# Side-chain replacements in a minibinder against a Gilvimarinus nucleoside deaminase

The starting design was a helical, 93-residue minibinder modelled against a nucleoside deaminase from Gilvimarinus.

Target sequence: MSDALTQTDRQLLQRCIALASDSARTGGGPFSAIVVKGGRVIAEACNSVTRDHDPTAHAEVAAIRKACQVLGDHQLTGCTLYASCEPCPMCLGAIYWARADKVIFAASREQASGAGFDDSLVYREVNIPGPERQIPFYHGALDESEAPFRQWLAYEARHTY

Starting binder sequence: SSFSEDYSPELRALAEKTAELLGEEAIQEILEEAIEELGPEEASTVLFNAQLAIDNEEVTEETIEEMVEDLPMSEEFKAMFKKVLKAYIEKNQ

The predicted pose of the binder on its target:
């Protein structure tokens, strides 16, 4: 895909910037996200981590959740996600699970780092073996581990995702 | 200008831009009712989608219906909003 911005893309990024600026002015985090389908905004959100006491309430995650509720679907097929800032690794994962068609963002992660929002630790830790991380991950190998997957596979009406 | 200073700068700019195209009185009524029912953030989204359709030359009888019918607003509000958008079509083709 070309990474040239359309006029619509520029309008949506400008709105992201405006929403993020307003959030920052009123005590929220300086981040926003917008989900668009069919040329219309179906959901918008700003960072509400401190307001909601939720470390996962980044603008992108909140916008994805709202958009899925609007669509009645666990996927955002046909949607473009616009973000005021480059998504962090958590939001990248959320976007992939949502199966959005594309993501367009305005500010780089380097610009966010200059304002005190630095996600470089997470980038480094993803590639470190689990037990060696600052938050160590241990594999508790149990024979019972596969039981939930067996139950899942036995459920004929399951929704694959 | 004539829009409340209580509006965020973003909302006031949007209202002024849209009012030039759809009429100041119409936009004031739309925003007052939408803010009362939905709050200022959702009201801003409603107005932004209308402006976006105008900017992209996508205001038609069909798109007006799609834009307005699912709004969580009264039937009276929906009828008024559609009337405003239809007047825009007739004025601007």
């Amino acid at each position: 895909m070309s990474d040239a911005l359309t006029q619509t893309d520029r309008q949506l990024l400008q709105r992201c910037i405006a929403l993020a600026s307003d959030s920052a002015r009123t005590g929220g985090g300086p981040f926003s996200a917008i989900v668009v389908k069919g040329g219309r905004v179906i959901a918008e959100a700003c960072n509400s981590v401190t307001r909601d006491h939720d470390p996962t309430a980044h603008a992108e995650v909140a916008a994805i959740r709202k958009a899925c509720q609007v669509l009645g679907d666990h996927q955002l097929t046909g949607c473009t996600l616009y973000a005021s800032c480059e998504p962090c690794p958590m939001c990248l994962g959320a976007i992939y699970w949502a199966r959005a068609d594309k993501v367009i963002f305005a500010a780089s992660r380097e610009q966010a780092s200059g304002a005190g929002f630095d996600d470089s630790l997470v980038y480094r830790e993803v590639n470190i073996p689990g037990p060696e991380r600052q938050i160590p991950f241990y594999h508790g190998a149990l024979d019972e581990s596969e039981a939930p997957f067996r139950q899942w596979l036995a459920y004929e009406a399951r929704h694959t995702y | 200008s004539s829009f409340s200073e209580d509006y965020s700068p973003e909302l006031r700019a949007l209202a002024e831009k849209t009012a030039e195209l759809l009429g100041e009185e119409a936009i004031q009524e739309i925003l007052e009712e939408a803010i009362e029912e939905l709050g200022p953030e959702e009201a801003s989204t409603v107005l932004f989608n209308a402006q976006l359709a105008i900017d992209n030359e996508e205001v038609t009888e069909e798109t007006i219906e799609e834009m307005v019918e699912d709004l969580p607003m009264s039937e009276e509000f929906k009828a008024m909003f559609k009337k405003v958008l239809k007047a825009y079509i007739e004025k601007n083709q």

All structures, and all verdicts on whether binding rose, fell or held, came from computation rather than measurement.

The binder's third helix lay across a target helix and a neighbouring strand. Phe48 packed against the target's Leu12, Arg15 and Val41, and Asn49 hydrogen-bonded to the Val41 backbone. Ser44, Thr45, Asp55 and Asn56 hydrogen-bonded to the target's Arg15, Glu44, Gln11 and Thr8, respectively. From the first helix, Pro9 rested on target Arg25 and Glu10 paired with target Arg15. Each round altered the incumbent, the best binder so far.

## Round 1: Phe48→Leu + Asn49→Arg + Glu66→Arg

This variant showed greatly reduced predicted binding. It could not be placed reliably on the target, so its contacts were unknown. Shrinking the central ring, losing the amide that bound target Val41 and adding positive charges near target Arg40 were all plausible causes.

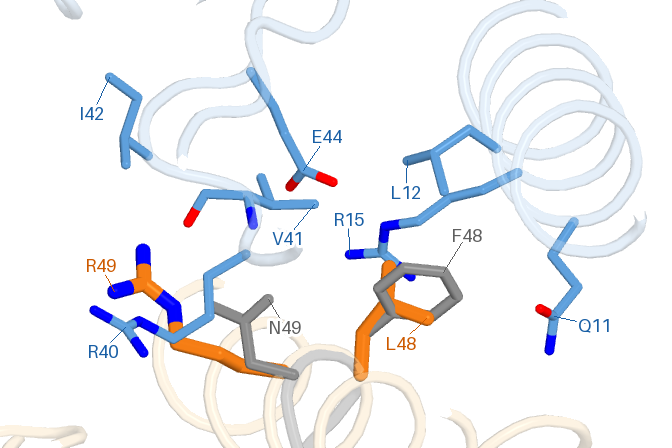
Phe48→Leu and Asn49→Arg, overlaid on the earlier pose near target Leu12, Arg15, Arg40 and Val41, with old side chains gray, new ones orange and target residues blue. Only one of the repeated predictions is pictured each time, with dashes for its possible hydrogen bonds; the discussion ignores those that don't recur across predictions.

## Round 2: Leu52→Asn

With Leu52→Asn, predicted affinity stayed about level, and the incumbent stood. Leucine had packed against the target's Gln11 and Leu12, whereas asparagine only grazed Thr8, Gln11 and Gly39. New contacts from binder Phe48 to target Gln11, and from binder Glu57 and Leu71 to target Arg40, may have compensated.

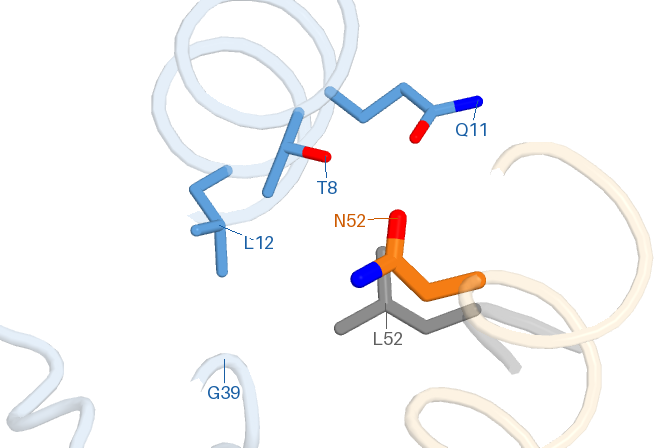
Leu52→Asn beside target Thr8, Gln11, Leu12 and Gly39.

## Round 3: Asp55→Asn + Asn56→Leu

This pair was likely a large improvement, and it became the incumbent. At the end of the third helix, Asn55 kept the hydrogen bond to target Gln11, while Leu56 packed on target Thr8 instead of bonding to it. Elsewhere, binder Glu10 gained contacts with target Leu19 and Asp22, and Glu57 formed a salt bridge with target Arg40. The modest local changes did not readily explain so large a gain.

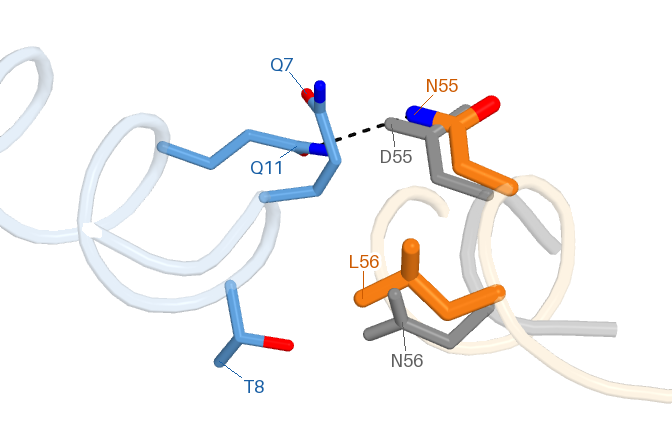
Asp55→Asn and Asn56→Leu beside target Gln7, Thr8 and Gln11.

## Round 4: Pro9→Asn + Phe48→Tyr + Leu56→Ser

According to the prediction, this variant bound worse than the incumbent, and it was discarded. Tyr48 preserved most of the ring's packing and hydrogen-bonded to the backbone of target Gln11. However, Asn9 only brushed target Arg25, Ser56 lost hold of target Thr8, and binder Leu52 and Asn55 let go of Gln11. These losses may have outweighed a new salt bridge from binder Glu41 to target Lys66.

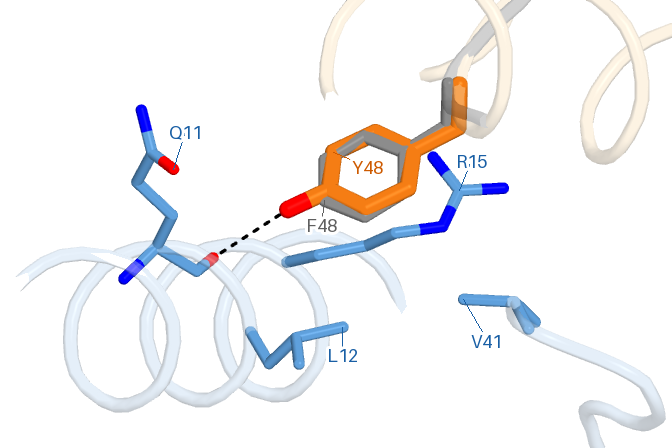
Phe48→Tyr among target Gln11, Leu12, Arg15 and Val41.

## Round 5: Phe48→Asp + Leu56→Ile

The variant showed sharply reduced binding in the model and was rejected. No trustworthy pose emerged. Aspartate is short and costly to strip of water, so it probably suited the hydrophobic surface of target Leu12 and Val41 poorly, although Ile56 could also have contributed.

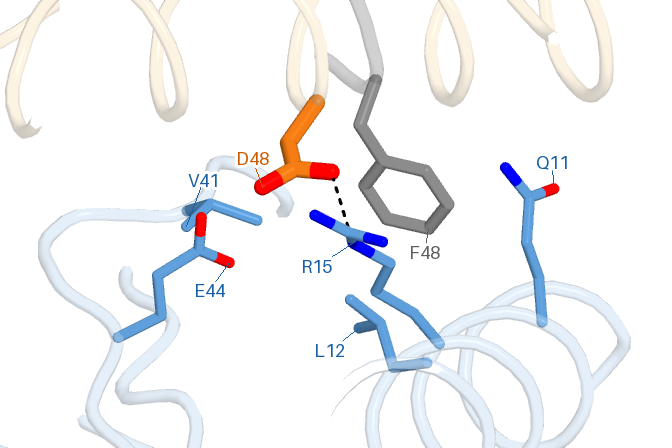
Phe48→Asp near target Leu12, Arg15 and Val41.

## Round 6: Met67→Trp

After Met67→Trp, computed affinity scarcely moved, and methionine was retained. Both side chains packed on target Arg40 from the fourth helix, suggesting room for extra bulk but little reward for it. Binder Asn55 lost its hydrogen bond to target Gln11.

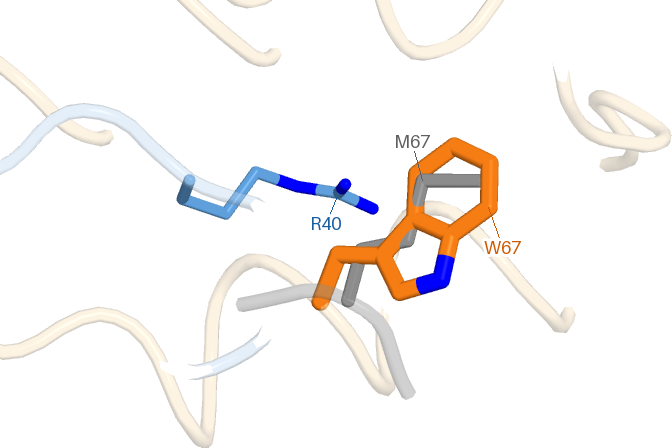
Met67→Trp against target Arg40.

## Round 7: Glu10→Thr + Ala53→Leu + Asn55→Asp

This combination was likely an improvement, and it was carried forward. Glu10 had paired with target Arg15 but sat close to the like-charged Asp22. Thr10 gave up the salt bridge, packed on target Ala18, and hydrogen-bonded both to the Ala18 backbone and to Asp22. Leu53 just reached target Arg40, and Asp55 still bonded to target Gln11, though Leu56 loosened from target Thr8. Relief of charge repulsion was a plausible benefit, but no replacement was isolated.

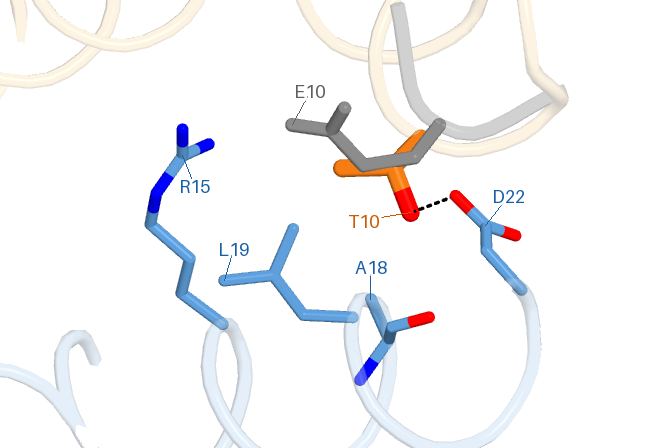
Glu10→Thr among target Arg15, Ala18, Leu19 and Asp22.

## Round 8: Thr10→Val + Glu41→Met + Leu52→Tyr

The prediction put this variant far below the incumbent, which remained. Its position on the target was uncertain. Valine resembles threonine but lacks the hydroxyl for bonding to target Ala18 and Asp22, and tyrosine might have crowded target Gln11 and Leu12. Glu41 had only skimmed target Glu44. The blame could not be apportioned.

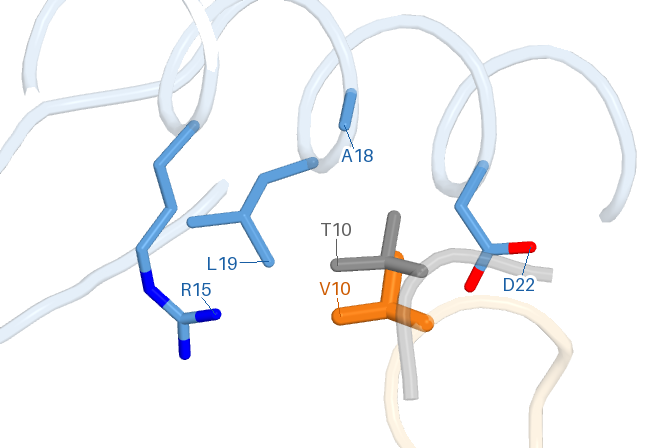
Thr10→Val near target Ala18, Leu19 and Asp22.

## Round 9: Leu22→Phe + Met73→Ala

The variant showed much weaker modelled binding and was dropped. Binder position 22 made no steady target contact in either form. Met73, in a loop, had packed on target Ile42 and Val70, which alanine could not reach, and binder Met67 and Leu71 also lost their contacts with target Arg40. The loop may have lost an anchor, though Phe22 could have disturbed the fold.

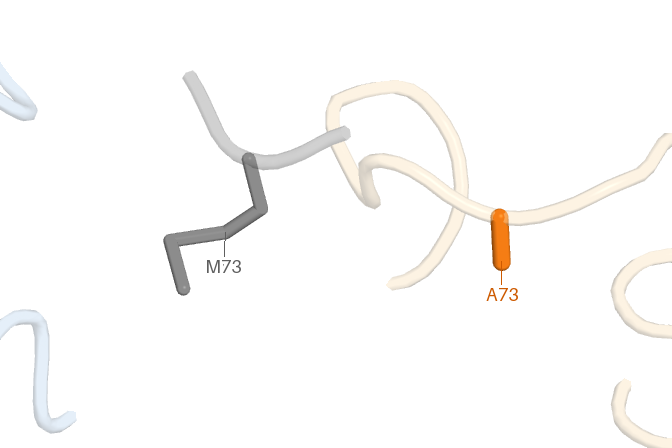
Met73→Ala, with the old binder overlaid on the new pose and no target residue near enough to draw.

## Round 10: Leu11→Glu + Glu41→Ala + Asp70→Glu

With these replacements, predicted affinity fell steeply, and none was kept. Asp70, in the loop, had formed a salt bridge with target Arg40, which the longer glutamate merely grazed. Binder positions 11 and 41 had little or no target contact before or after, but Thr10 lost hydrogen bonds to target Ala18 and Asp22. A charge at position 11 may have unsettled the first helix.

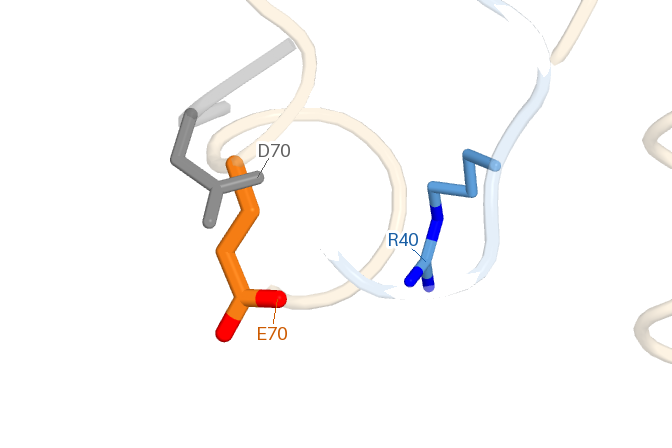
Asp70→Glu beside target Arg40.

## Round 11: Leu56→Asn

Leu56→Asn was likely an improvement, and it gave the next incumbent. Leucine by now made only glancing contact with target Thr8. Asparagine hydrogen-bonded to the target's Gln7, Thr8 and Gln11, and binder Glu57 regained the salt bridge to target Arg40 lost in round 7. An amide, both donor and acceptor, apparently suited this polar patch in the current design, although the opposite replacement had been part of the gain in round 3.

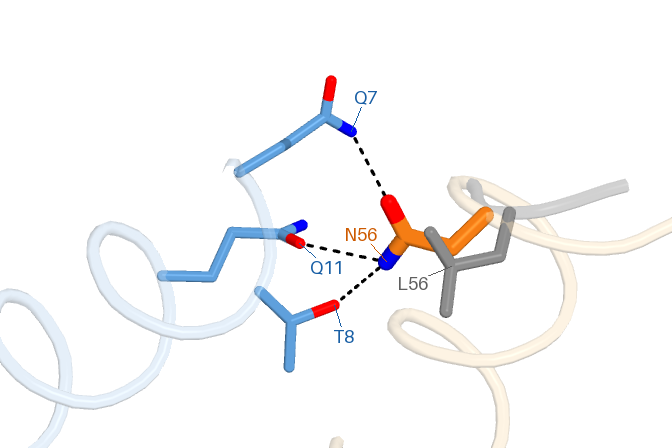
Leu56→Asn beside target Gln7, Thr8 and Gln11.

## Round 12: Thr10→Leu

According to the prediction, the Thr10→Leu variant bound less well than the incumbent, so threonine stayed. Leucine packed on target Ala18 and Leu19 but lost the hydrogen bonds to Ala18 and Asp22. Made alone, this replacement suggested that a small hydroxyl-bearing residue was worth more here than added hydrophobic surface.

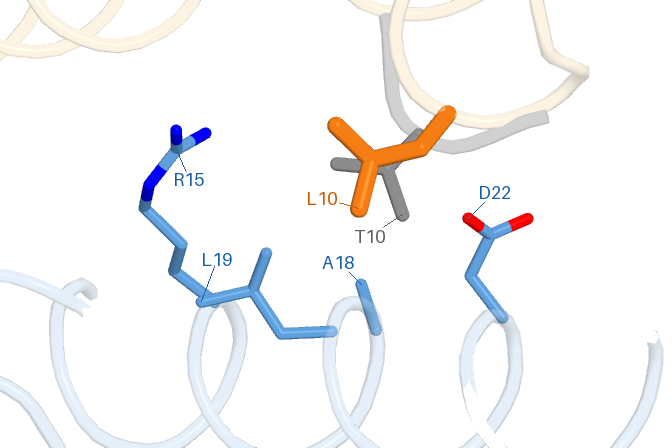
Thr10→Leu among target Ala18, Leu19 and Asp22.

## Round 13: Leu14→Ile

The Leu14→Ile variant showed essentially unchanged predicted binding and was not adopted. Leucine, in the first helix, had only brushed target Arg15, and isoleucine made no lasting target contact, so little seemed to be at stake.

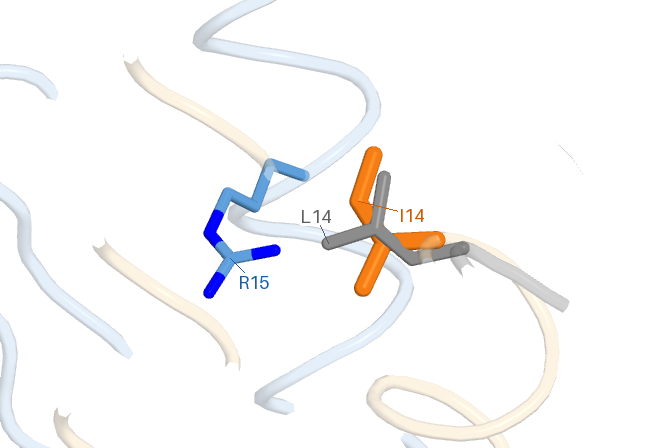
Leu14→Ile near target Arg15.

## Round 14: Thr45→Ser + Leu53→Ala + Met73→Glu

Under these replacements, computed affinity dropped heavily, and the incumbent held. Ser45 lost threonine's packing on target Val41 and its hydrogen bond to target Glu44. Ala53 fell short of target Arg40, and the charged Glu73 left the hydrophobic target Ile42. Each removed nonpolar contact, so the losses may have accumulated.

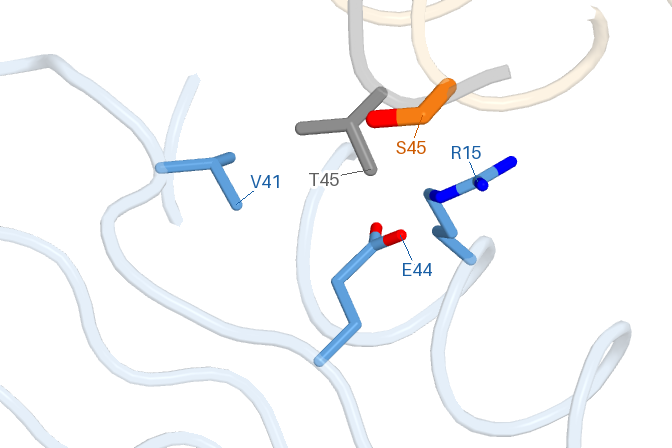
Thr45→Ser near target Arg15, Val41 and Glu44.

## Round 15: Thr45→Asn + Leu71→Gln

This pair was likely a setback, and it was set aside. Asn45 still packed on target Val41 but hydrogen-bonded to its backbone instead of to target Glu44. Gln71 packed on target Arg40, as leucine had. Binder Asn49 and Met67 lost contacts with Arg40, and Phe48 with target Gln11, perhaps accounting for the decline.

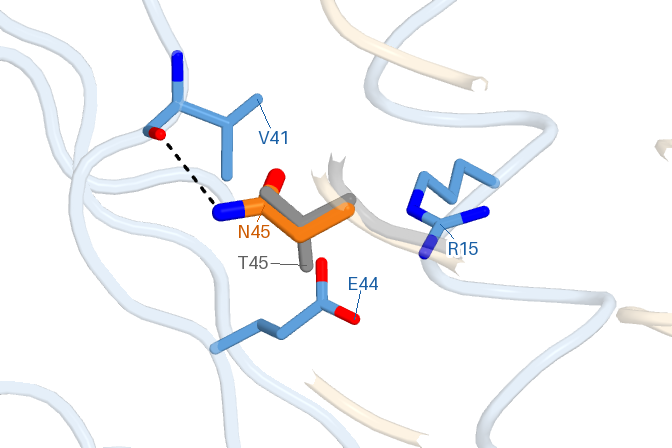
Thr45→Asn near target Arg15, Val41 and Glu44.

## The resulting design

The best design came from round 11. It had a confidently modelled interface and was predicted to bind far better than the start. Because positions 55 and 56 had reverted, it differed only by Glu10→Thr + Ala53→Leu.

Final binder sequence: SSFSEDYSPTLRALAEKTAELLGEEAIQEILEEAIEELGPEEASTVLFNAQLLIDNEEVTEETIEEMVEDLPMSEEFKAMFKKVLKAYIEKNQ

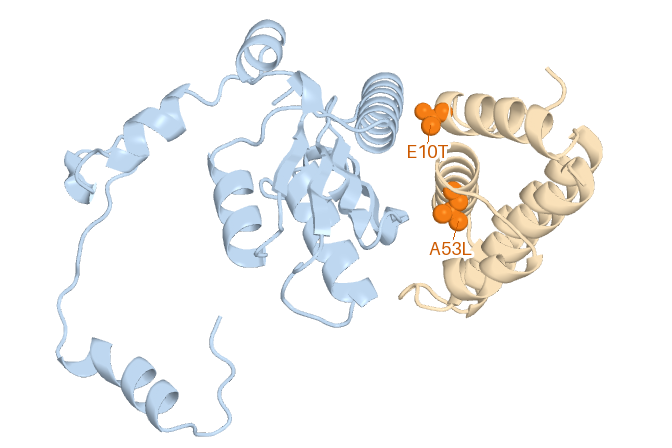
The final complex, with the target pale blue, the binder pale orange and side chains differing from the start as orange spheres.

## What the target wanted from a binder

The predictions favored a phenylalanine at binder position 48, over target Leu12, Arg15 and Val41, with Thr45 and Asn49 holding the adjacent strand. Hydrophobic Leu53, Leu71 and Met73 covered target Arg40 and Ile42, while acidic Glu57 paired with Arg40. Most of these preferences rested on combined replacements and remained tentative.

Single replacements gave firmer support to polar ends: a small hydroxyl at position 10 for target Ala18 and Asp22 and, in the later design, an amide at 56 for target Gln7, Thr8 and Gln11. Positions 14, 52 and 67 tolerated the replacements tried singly there. The predictions argued against a purely hydrophobic residue at 10 and, less directly, against a smaller or charged residue at 48 or 73.